Substitutions in a minibinder against stage V sporulation protein G

The target is stage V sporulation protein G from Nitrospina sp., and the sequence used may be a single domain of it. Its binding site spans strands carrying two phenylalanines, the neighbouring loops, and a charged helix. All structures here are generated by a model, and all effects on binding are calculated from them rather than measured.

Target sequence: MEITAIKIFPFEPGGLQKNLKAYAEITVDDALILKGIKIFEKENGGIFITYPAIQGKDQTFHDIVIPTNPNIKKQIRDAIVEVYKKTRK

Starting binder, 91 residues: DNNENLSLEERIDDAFNEKLDELGEKIKKAKSLNEALEAFLNVLRKFLSFLRSEGAEEDFKDRGELFFIYFNTKRGGMSESDFKRILKEVQ

Structure prediction before any mutation:
């Protein structure tokens, strides 16, 4: 699996969730665009991402993009964070 | 992990994300809010232990707040008072 494109869409400061900084989209194998990835950051506290999810009938959230193993999960996160850090300046 | 030339900051980021992944899996398996809160406490305890071993305990406050945000983004149900109580118990 190869990430063939990454797009970062910054949020304006002052939203309801202060730590939600951006959305990301990735293209996988030049074949699929995964949208709705969220980037959270706290100054001096690090960065994490969340995958798009939908709310079920029982009011719980279910990810609709699910990395199947730890290596793929790390690959996606590291690639997005690298591009985010370069573009947030 | 045995990544050579990783800075302290990079090692902390790797550990942080490993613990977030662990928390995410445990939240999925939790059958109640109390079970999920126990998982949160356990994960924070492990991460704090890592930070202490690296001499980086000062990073715990801001990263702990990100764990709180992550929990409520993925599951919900933790109040600020729950979080503060857990922080006291972990420390």
């Amino acid at each position: 699996m190869e990430i063939t494109a990454i797009k970062i869409f910054p949020f304006e400061p002052g939203g309801l969730q202060k730590n939600l900084k951006a959305y990301a989209e990735i293209t996988v194998d030049d074949a699929l665009i995964l949208k709705g990835i969220k980037i959270f950051e706290k100054e001096n506290g690090g960065i994490f991402i969340t995958y798009p999810a939908i709310q079920g009938k029982d009011q719980t959230f279910h990810d609709i993009v699910i990395p199947t193993n730890p290596n793929i999960k790390k690959q996606i996160r590291d690639a997005i964070v690298e591009v985010y850090k370069k573009t947030r300046k | 992990d045995n990544n050579e030339n990783l800075s302290l900051e990079e090692r902390i980021d790797d550990a942080f994300n490993e613990k977030l992944d662990e928390l995410g899996e445990k939240i999925k398996k939790a059958k109640s809010l109390n079970e999920a809160l126990e998982a949160f406490l356990n994960v924070l305890r492990k991460f704090l232990s890592f930070l202490r071993s690296e001499g980086a305990e000062e990073d715990f406050k801001d990263r702990g707040e990100l764990f709180f945000i992550y929990f409520n983004t993925k599951r919900g149900g933790m109040s600020e008072s729950d979080f503060k109580r857990i922080l006291k118990e972990v420390q």

The binder's first helix sets D14 against target K74, and D21 against target K73 and R77. Its third helix lays L66, I69, Y70 and T73 across the strands, around target F40 and F48. Each round alters the incumbent, the best design so far, and is judged against it.

Round 1 makes three substitutions in the binder: F to M at position 16, L to R at 66 and Y to M at 70. Predicted binding is greatly reduced, and the model cannot place the variant reliably. In the incumbent, F16 only grazes the target, L66 rests against target K42, G46 and F48, and Y70 also meets F48. Arginine brings a positive charge between a lysine and an aromatic ring, a plausible cause, though the three changes cannot be separated.

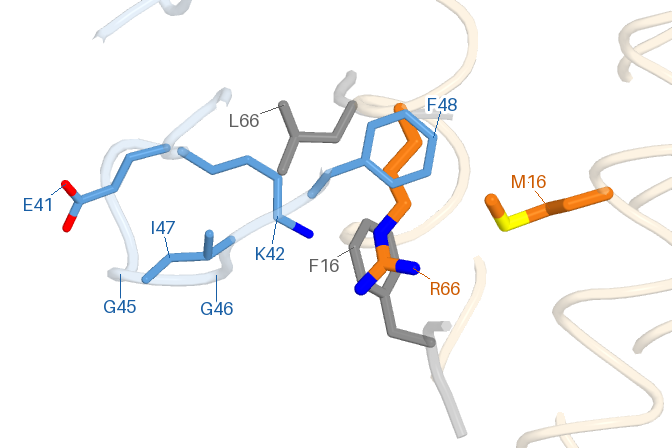
L to R at 66 and F to M at 16 near target K42, G46 and F48, with old side chains gray, new ones orange and target residues blue. In every panel, a dashed line is a polar contact in that particular model; the text counts only contacts that most of the models share.

Round 2 changes N to E at position 17, in the first helix, and the variant underperforms badly in silico. The asparagine lies against target R77, and the glutamate keeps that contact while adding a salt bridge. The contacts do not explain the loss, so an extra ion pair is no guarantee of a better design.

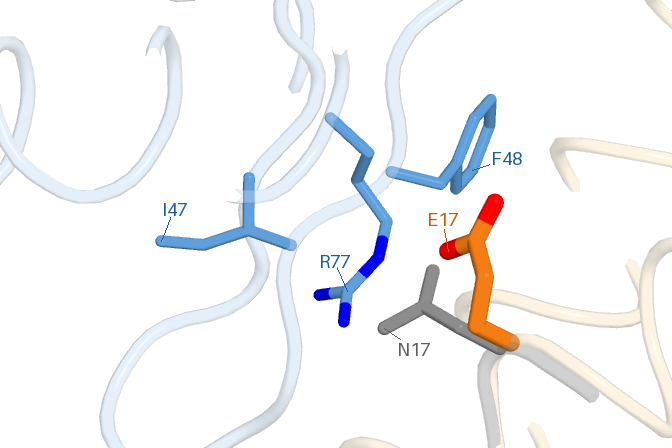
N to E at 17, with target I47, F48 and R77.

In round 3, E to D at position 65 is predicted to be neutral. Both acids form a salt bridge from the third helix to target K42, and the aspartate also nestles against it. The flexible lysine can presumably reach either length of side chain. The starting design remains the incumbent.

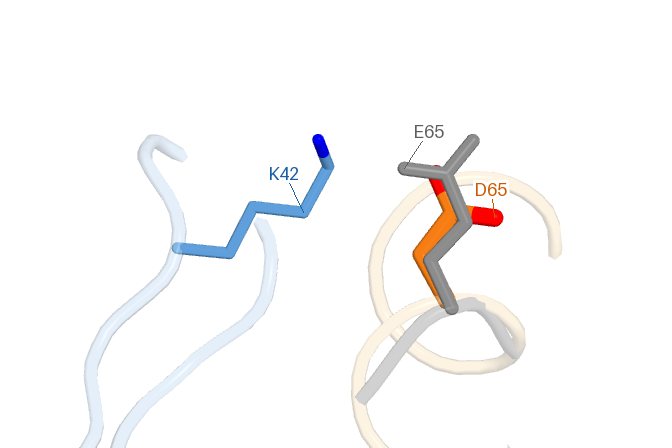
E to D at 65, with target K42.

Round 4 combines F to M at position 16, K to Q at 28 and R to K at 45. Predicted binding is improved. Where F16 brushed target I47 and F48, M16 settles against target G46. Q28, in the first helix, gains a hydrogen bond to target H62, while position 45, in the second helix, has no lasting contact either way.

Elsewhere, binder N17 gains a hydrogen bond to the backbone of target I47, and binder D62 a salt bridge to target K42. In exchange, binder D21 loses target K73, binder I69 loses target F40, and binder D14 sits near the like charge of target D78. No single substitution can take the credit, and all three are carried forward in the new incumbent.

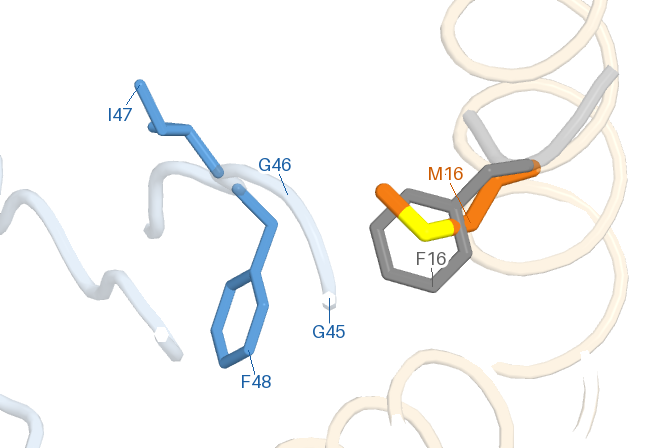
F to M at 16, with target G45, G46, I47 and F48.

Round 5 changes D to N at position 62, and predicted affinity is essentially unchanged. The aspartate, in the third helix, touches target K42 and N44 and pairs with the lysine's charge; the asparagine touches only N44. The binder also loses the contacts of N17 and L66 with target I47. The salt bridge seems dispensable, perhaps because binder E65 engages the same lysine. The incumbent stays.

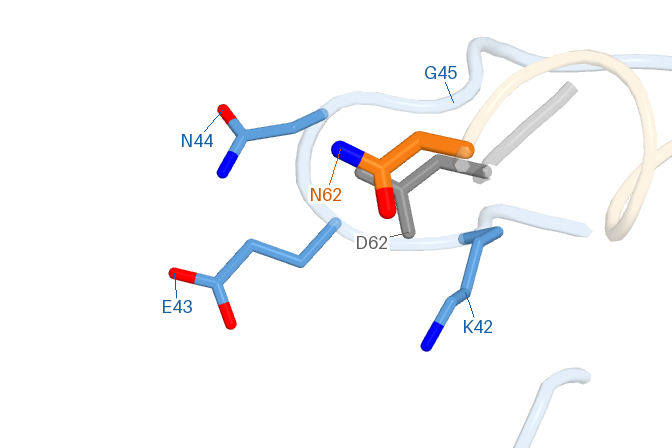
D to N at 62, with target K42, E43, N44 and G45.

Round 6 brings M to W at position 16, E to V at 65 and T to I at 73. The variant is expected to be a much weaker binder, and no dependable complex emerges. The replaced residues met target G46, K42 and F40, respectively. Valine cannot form the salt bridge, and the two larger side chains may crowd the interface, but their shares of the loss are unknown.

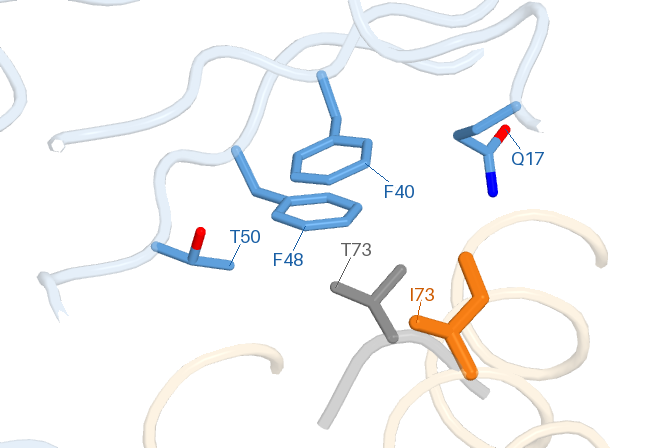
T to I at 73, laid onto the earlier design's pose, with target Q17, F40, F48 and T50.

In round 7, I to Y at position 69 is predicted to be strongly deleterious. The isoleucine sits against target N19 and F48. The tyrosine keeps N19, trades F48 for F40 and forms a hydrogen bond to target Q17. Binder R63 gains a hydrogen bond to the backbone of target G45, while binder L66 loses target I47. The ring may be too bulky for the helix to seat well, although the contacts alone do not show this.

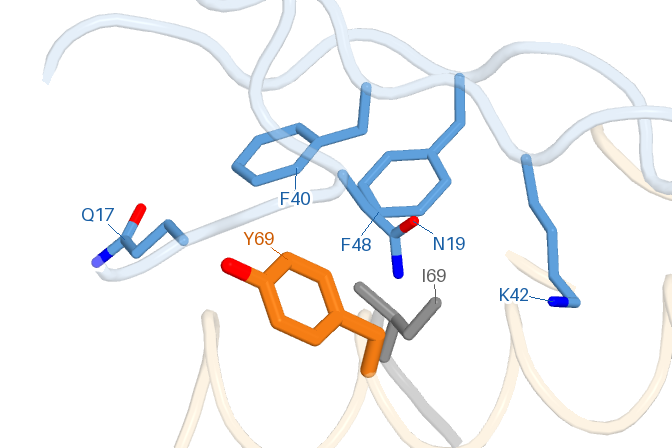
I to Y at 69, with target Q17, N19, F40, K42 and F48.

Round 8 changes E to I at position 25, R to K at 63 and R to S at 75. Predicted binding falls sharply, leaving the binder's position uncertain. In the incumbent, E25 forms a salt bridge with target K73, R63 lies against target G45, and R75 skims target Q59 and T60. Isoleucine removes an ion pair and lysine lacks arginine's flat end group, but neither effect is isolated.

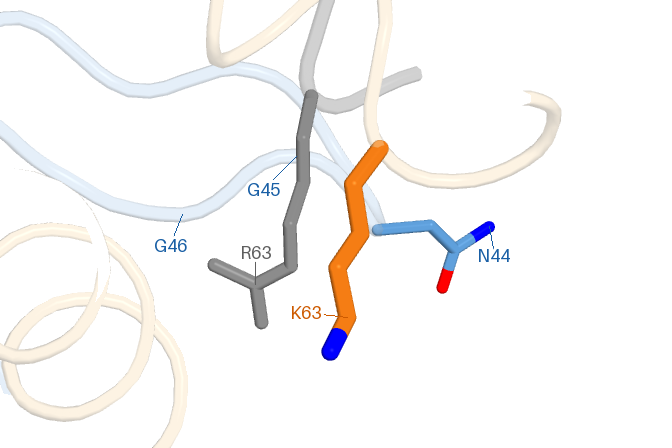
R to K at 63, laid onto the earlier design's pose, with target N44, G45 and G46.

Round 9 makes R to Y at position 63, E to K at 65 and Y to F at 70, and predicted affinity is far lower. Y63 leaves target G45 for K42 and G46, F70 still meets target F48, and K65 makes no lasting contact. Binder D62 also loses its salt bridge, so target K42 is deprived of both acidic partners and has a new positive charge nearby. That may outweigh the contacts gained with target I47 and Q17.

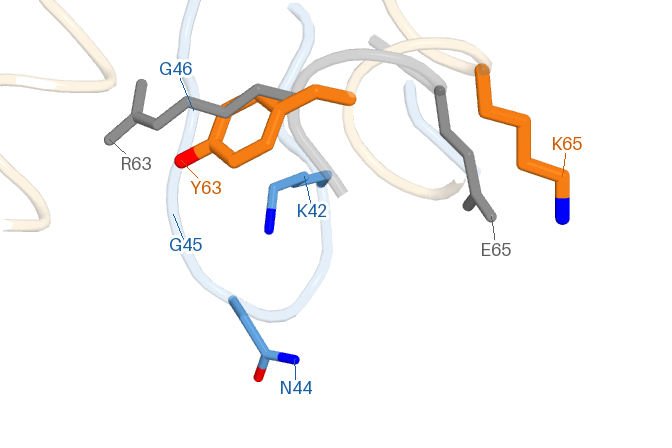
R to Y at 63 and E to K at 65, with target K42, N44, G45 and G46.

Round 10 introduces D to E at position 21, Y to D at 70 and R to K at 75. The variant underperforms by a wide margin in silico and finds no convincing placement. D21 paired with target R77, Y70 covered target F48, and R75 was peripheral. Two substitutions are conservative, so suspicion falls on the aspartate, which puts a charge against a hydrophobic ring, though it is not tested alone.

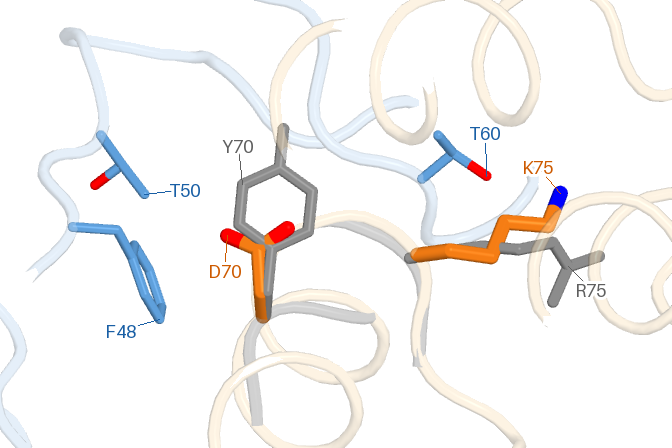
R to K at 75 and Y to D at 70, laid onto the earlier design's pose, with target F48, T50 and T60.

In round 11, R to E at position 63 greatly reduces predicted binding. Both residues lie against target G45; elsewhere, binder I69 gains target F40 and binder L66 loses target I47. These small shifts do not account for the result. One possibility is that a third acid beside binder D62 and E65 is unfavorable near the target's acidic E41 and E43.

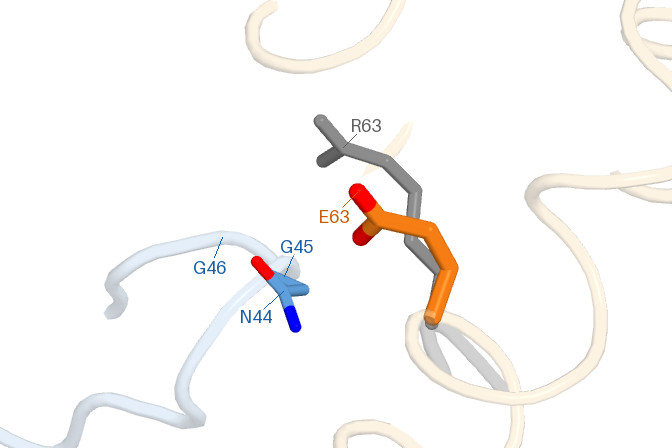
R to E at 63, with target N44, G45 and G46.

Round 12 alters the first helix with D to R at position 13, D to L at 21 and E to D at 25. A much weaker binder is expected, and the model settles on no reliable arrangement. D13 scarcely reached the target, whereas D21 and E25 paired with target R77 and K73. Together the substitutions strip negative charge from a helix facing basic residues, which probably weakens the attraction.

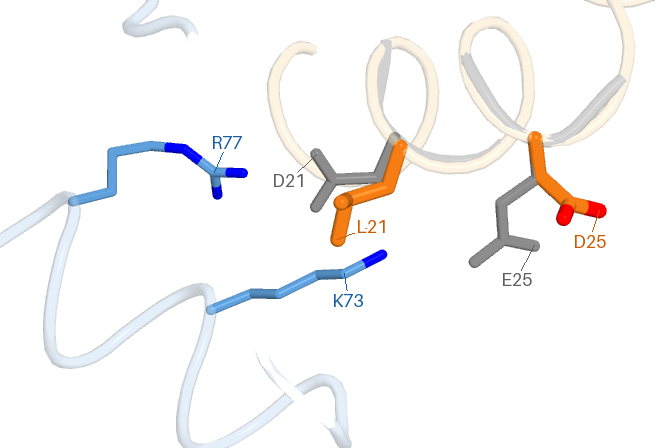
D to L at 21 and E to D at 25, laid onto the earlier design's pose, with target K73 and R77.

Round 13 changes I to T at position 69, with no appreciable effect on predicted binding. Threonine forms a hydrogen bond to target N19 and touches F40 instead of F48. Among other shifts, binder R63 bonds to the backbone of target G45 and binder E25 loses target K73. Set beside round 7, this suggests that size matters more than polarity here. The incumbent keeps isoleucine.

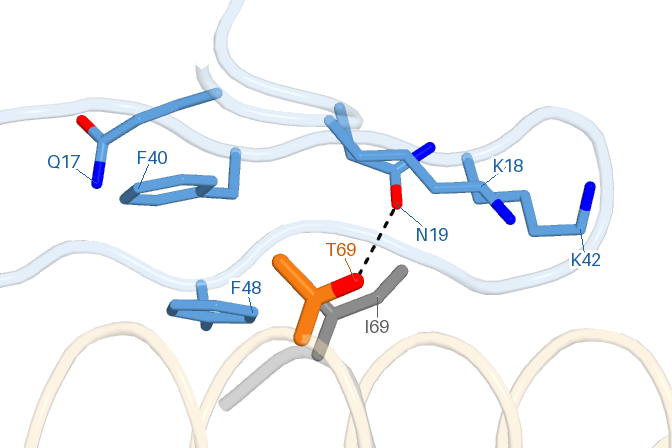
I to T at 69, with target Q17, N19, F40, K42 and F48.

In round 14, L to Y at position 66 is predicted to be highly deleterious, and the variant cannot be positioned with confidence. The leucine fits among target K42, G46, I47 and F48. Glycine lets a partner come close to the backbone, and a broad, rigid ring probably prevents so close an approach.

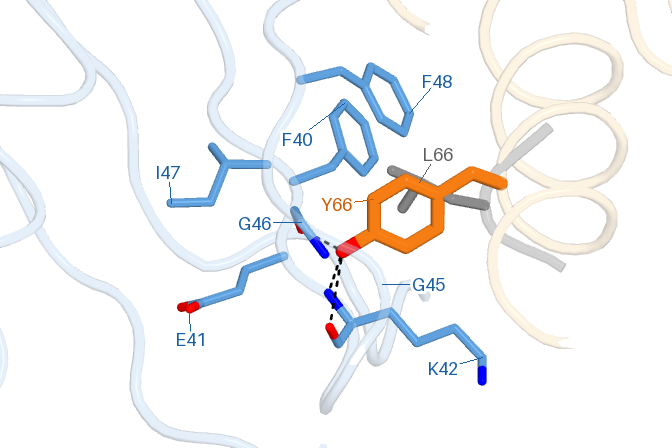
L to Y at 66, with target F40, K42, G46, I47 and F48.

Round 15 combines D to N at position 62, I to F at 69 and K to E at 74. Predicted affinity is much lower, with no trustworthy complex. The first substitution was neutral alone, which points toward the others. Phenylalanine again puts a ring at 69. Binder K74 had a backbone hydrogen bond to target F61 and a salt bridge to target D63, which a glutamate would be likely to repel.

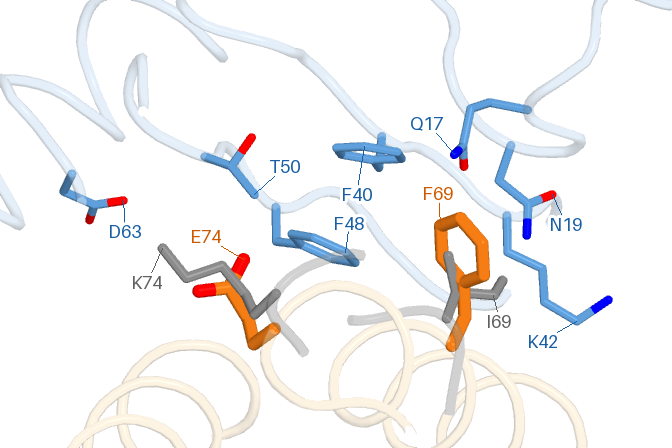
I to F at 69 and K to E at 74, with target N19, F40, F48 and D63.

Round 16 changes M to N at position 16, and the variant performs about as well as the incumbent in silico. Methionine rests on target G46, whereas asparagine only brushes G45. Binder N17 and L66 lose target I47, and binder T73 gains target F48. Methionine's own contact therefore seems to contribute little, and the incumbent is retained.

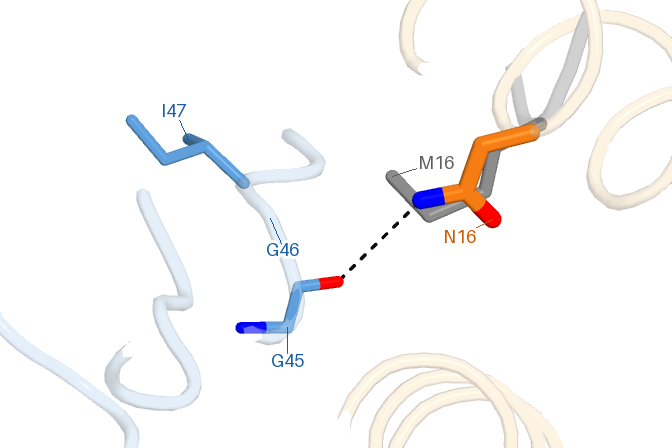
M to N at 16, with target G45, G46 and I47.

In round 17, L to M at position 66 is predicted to be beneficial. Methionine keeps leucine's contacts with target K42, I47 and F48, gives up G46, and reaches F40, E41 and G45. Binder I69 also regains target F40. An unbranched, flexible, nonpolar chain can apparently follow this surface in a way that tyrosine's ring or arginine's charged tip cannot. The substitution is kept.

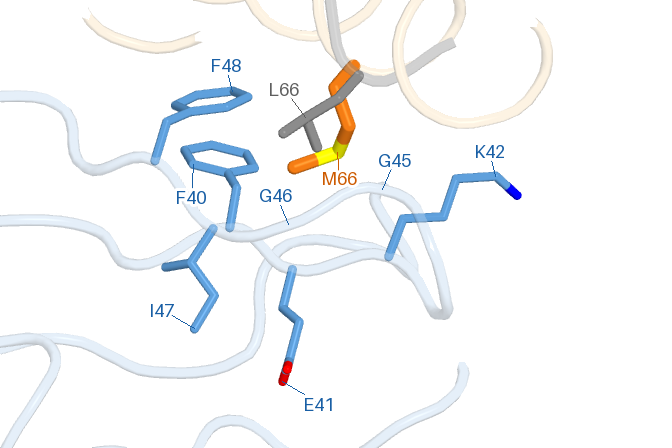
L to M at 66, with target F40, E41, K42, G45, I47 and F48.

This variant is the best overall, carrying M16, Q28 and K45 from round 4 together with M66. Its interface is modelled with confidence, and its predicted binding is far better than that of the starting design.

Final binder: DNNENLSLEERIDDAMNEKLDELGEKIQKAKSLNEALEAFLNVLKKFLSFLRSEGAEEDFKDRGEMFFIYFNTKRGGMSESDFKRILKEVQ

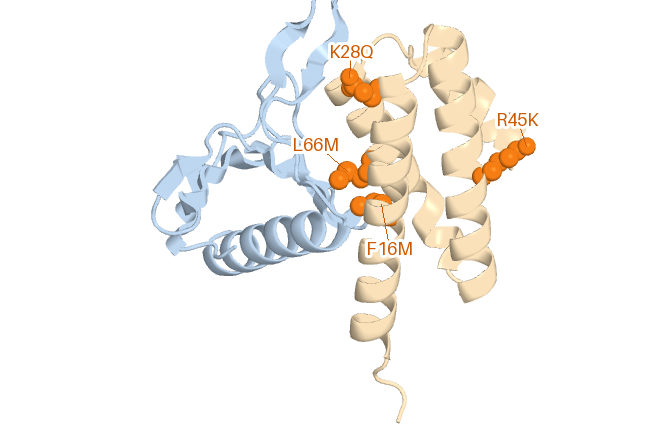
The final complex, with the target pale blue, the binder pale orange and side chains that differ from the start as orange spheres.

The predictions favor a binder that covers target F40 and F48 closely. Binder position 66 is central and does best with methionine, while 69 suits a compact side chain such as isoleucine or threonine. L20, Y70 and T73 complete this patch. Around it, the favored design keeps acids at 14, 21 and 25 facing target K74, R77 and K73, an acid at 65 facing target K42, and lysine at 74 facing target D63, although support for these pairs comes mostly from combined substitutions. Asparagine at 17 and arginine at 63 are worth keeping, whereas 16 and 62 tolerate asparagine. The predictions argue against aromatic rings at 66 or 69, glutamate at 17 or 63 and, less certainly, any charge placed against F48 or reversed at a salt bridge.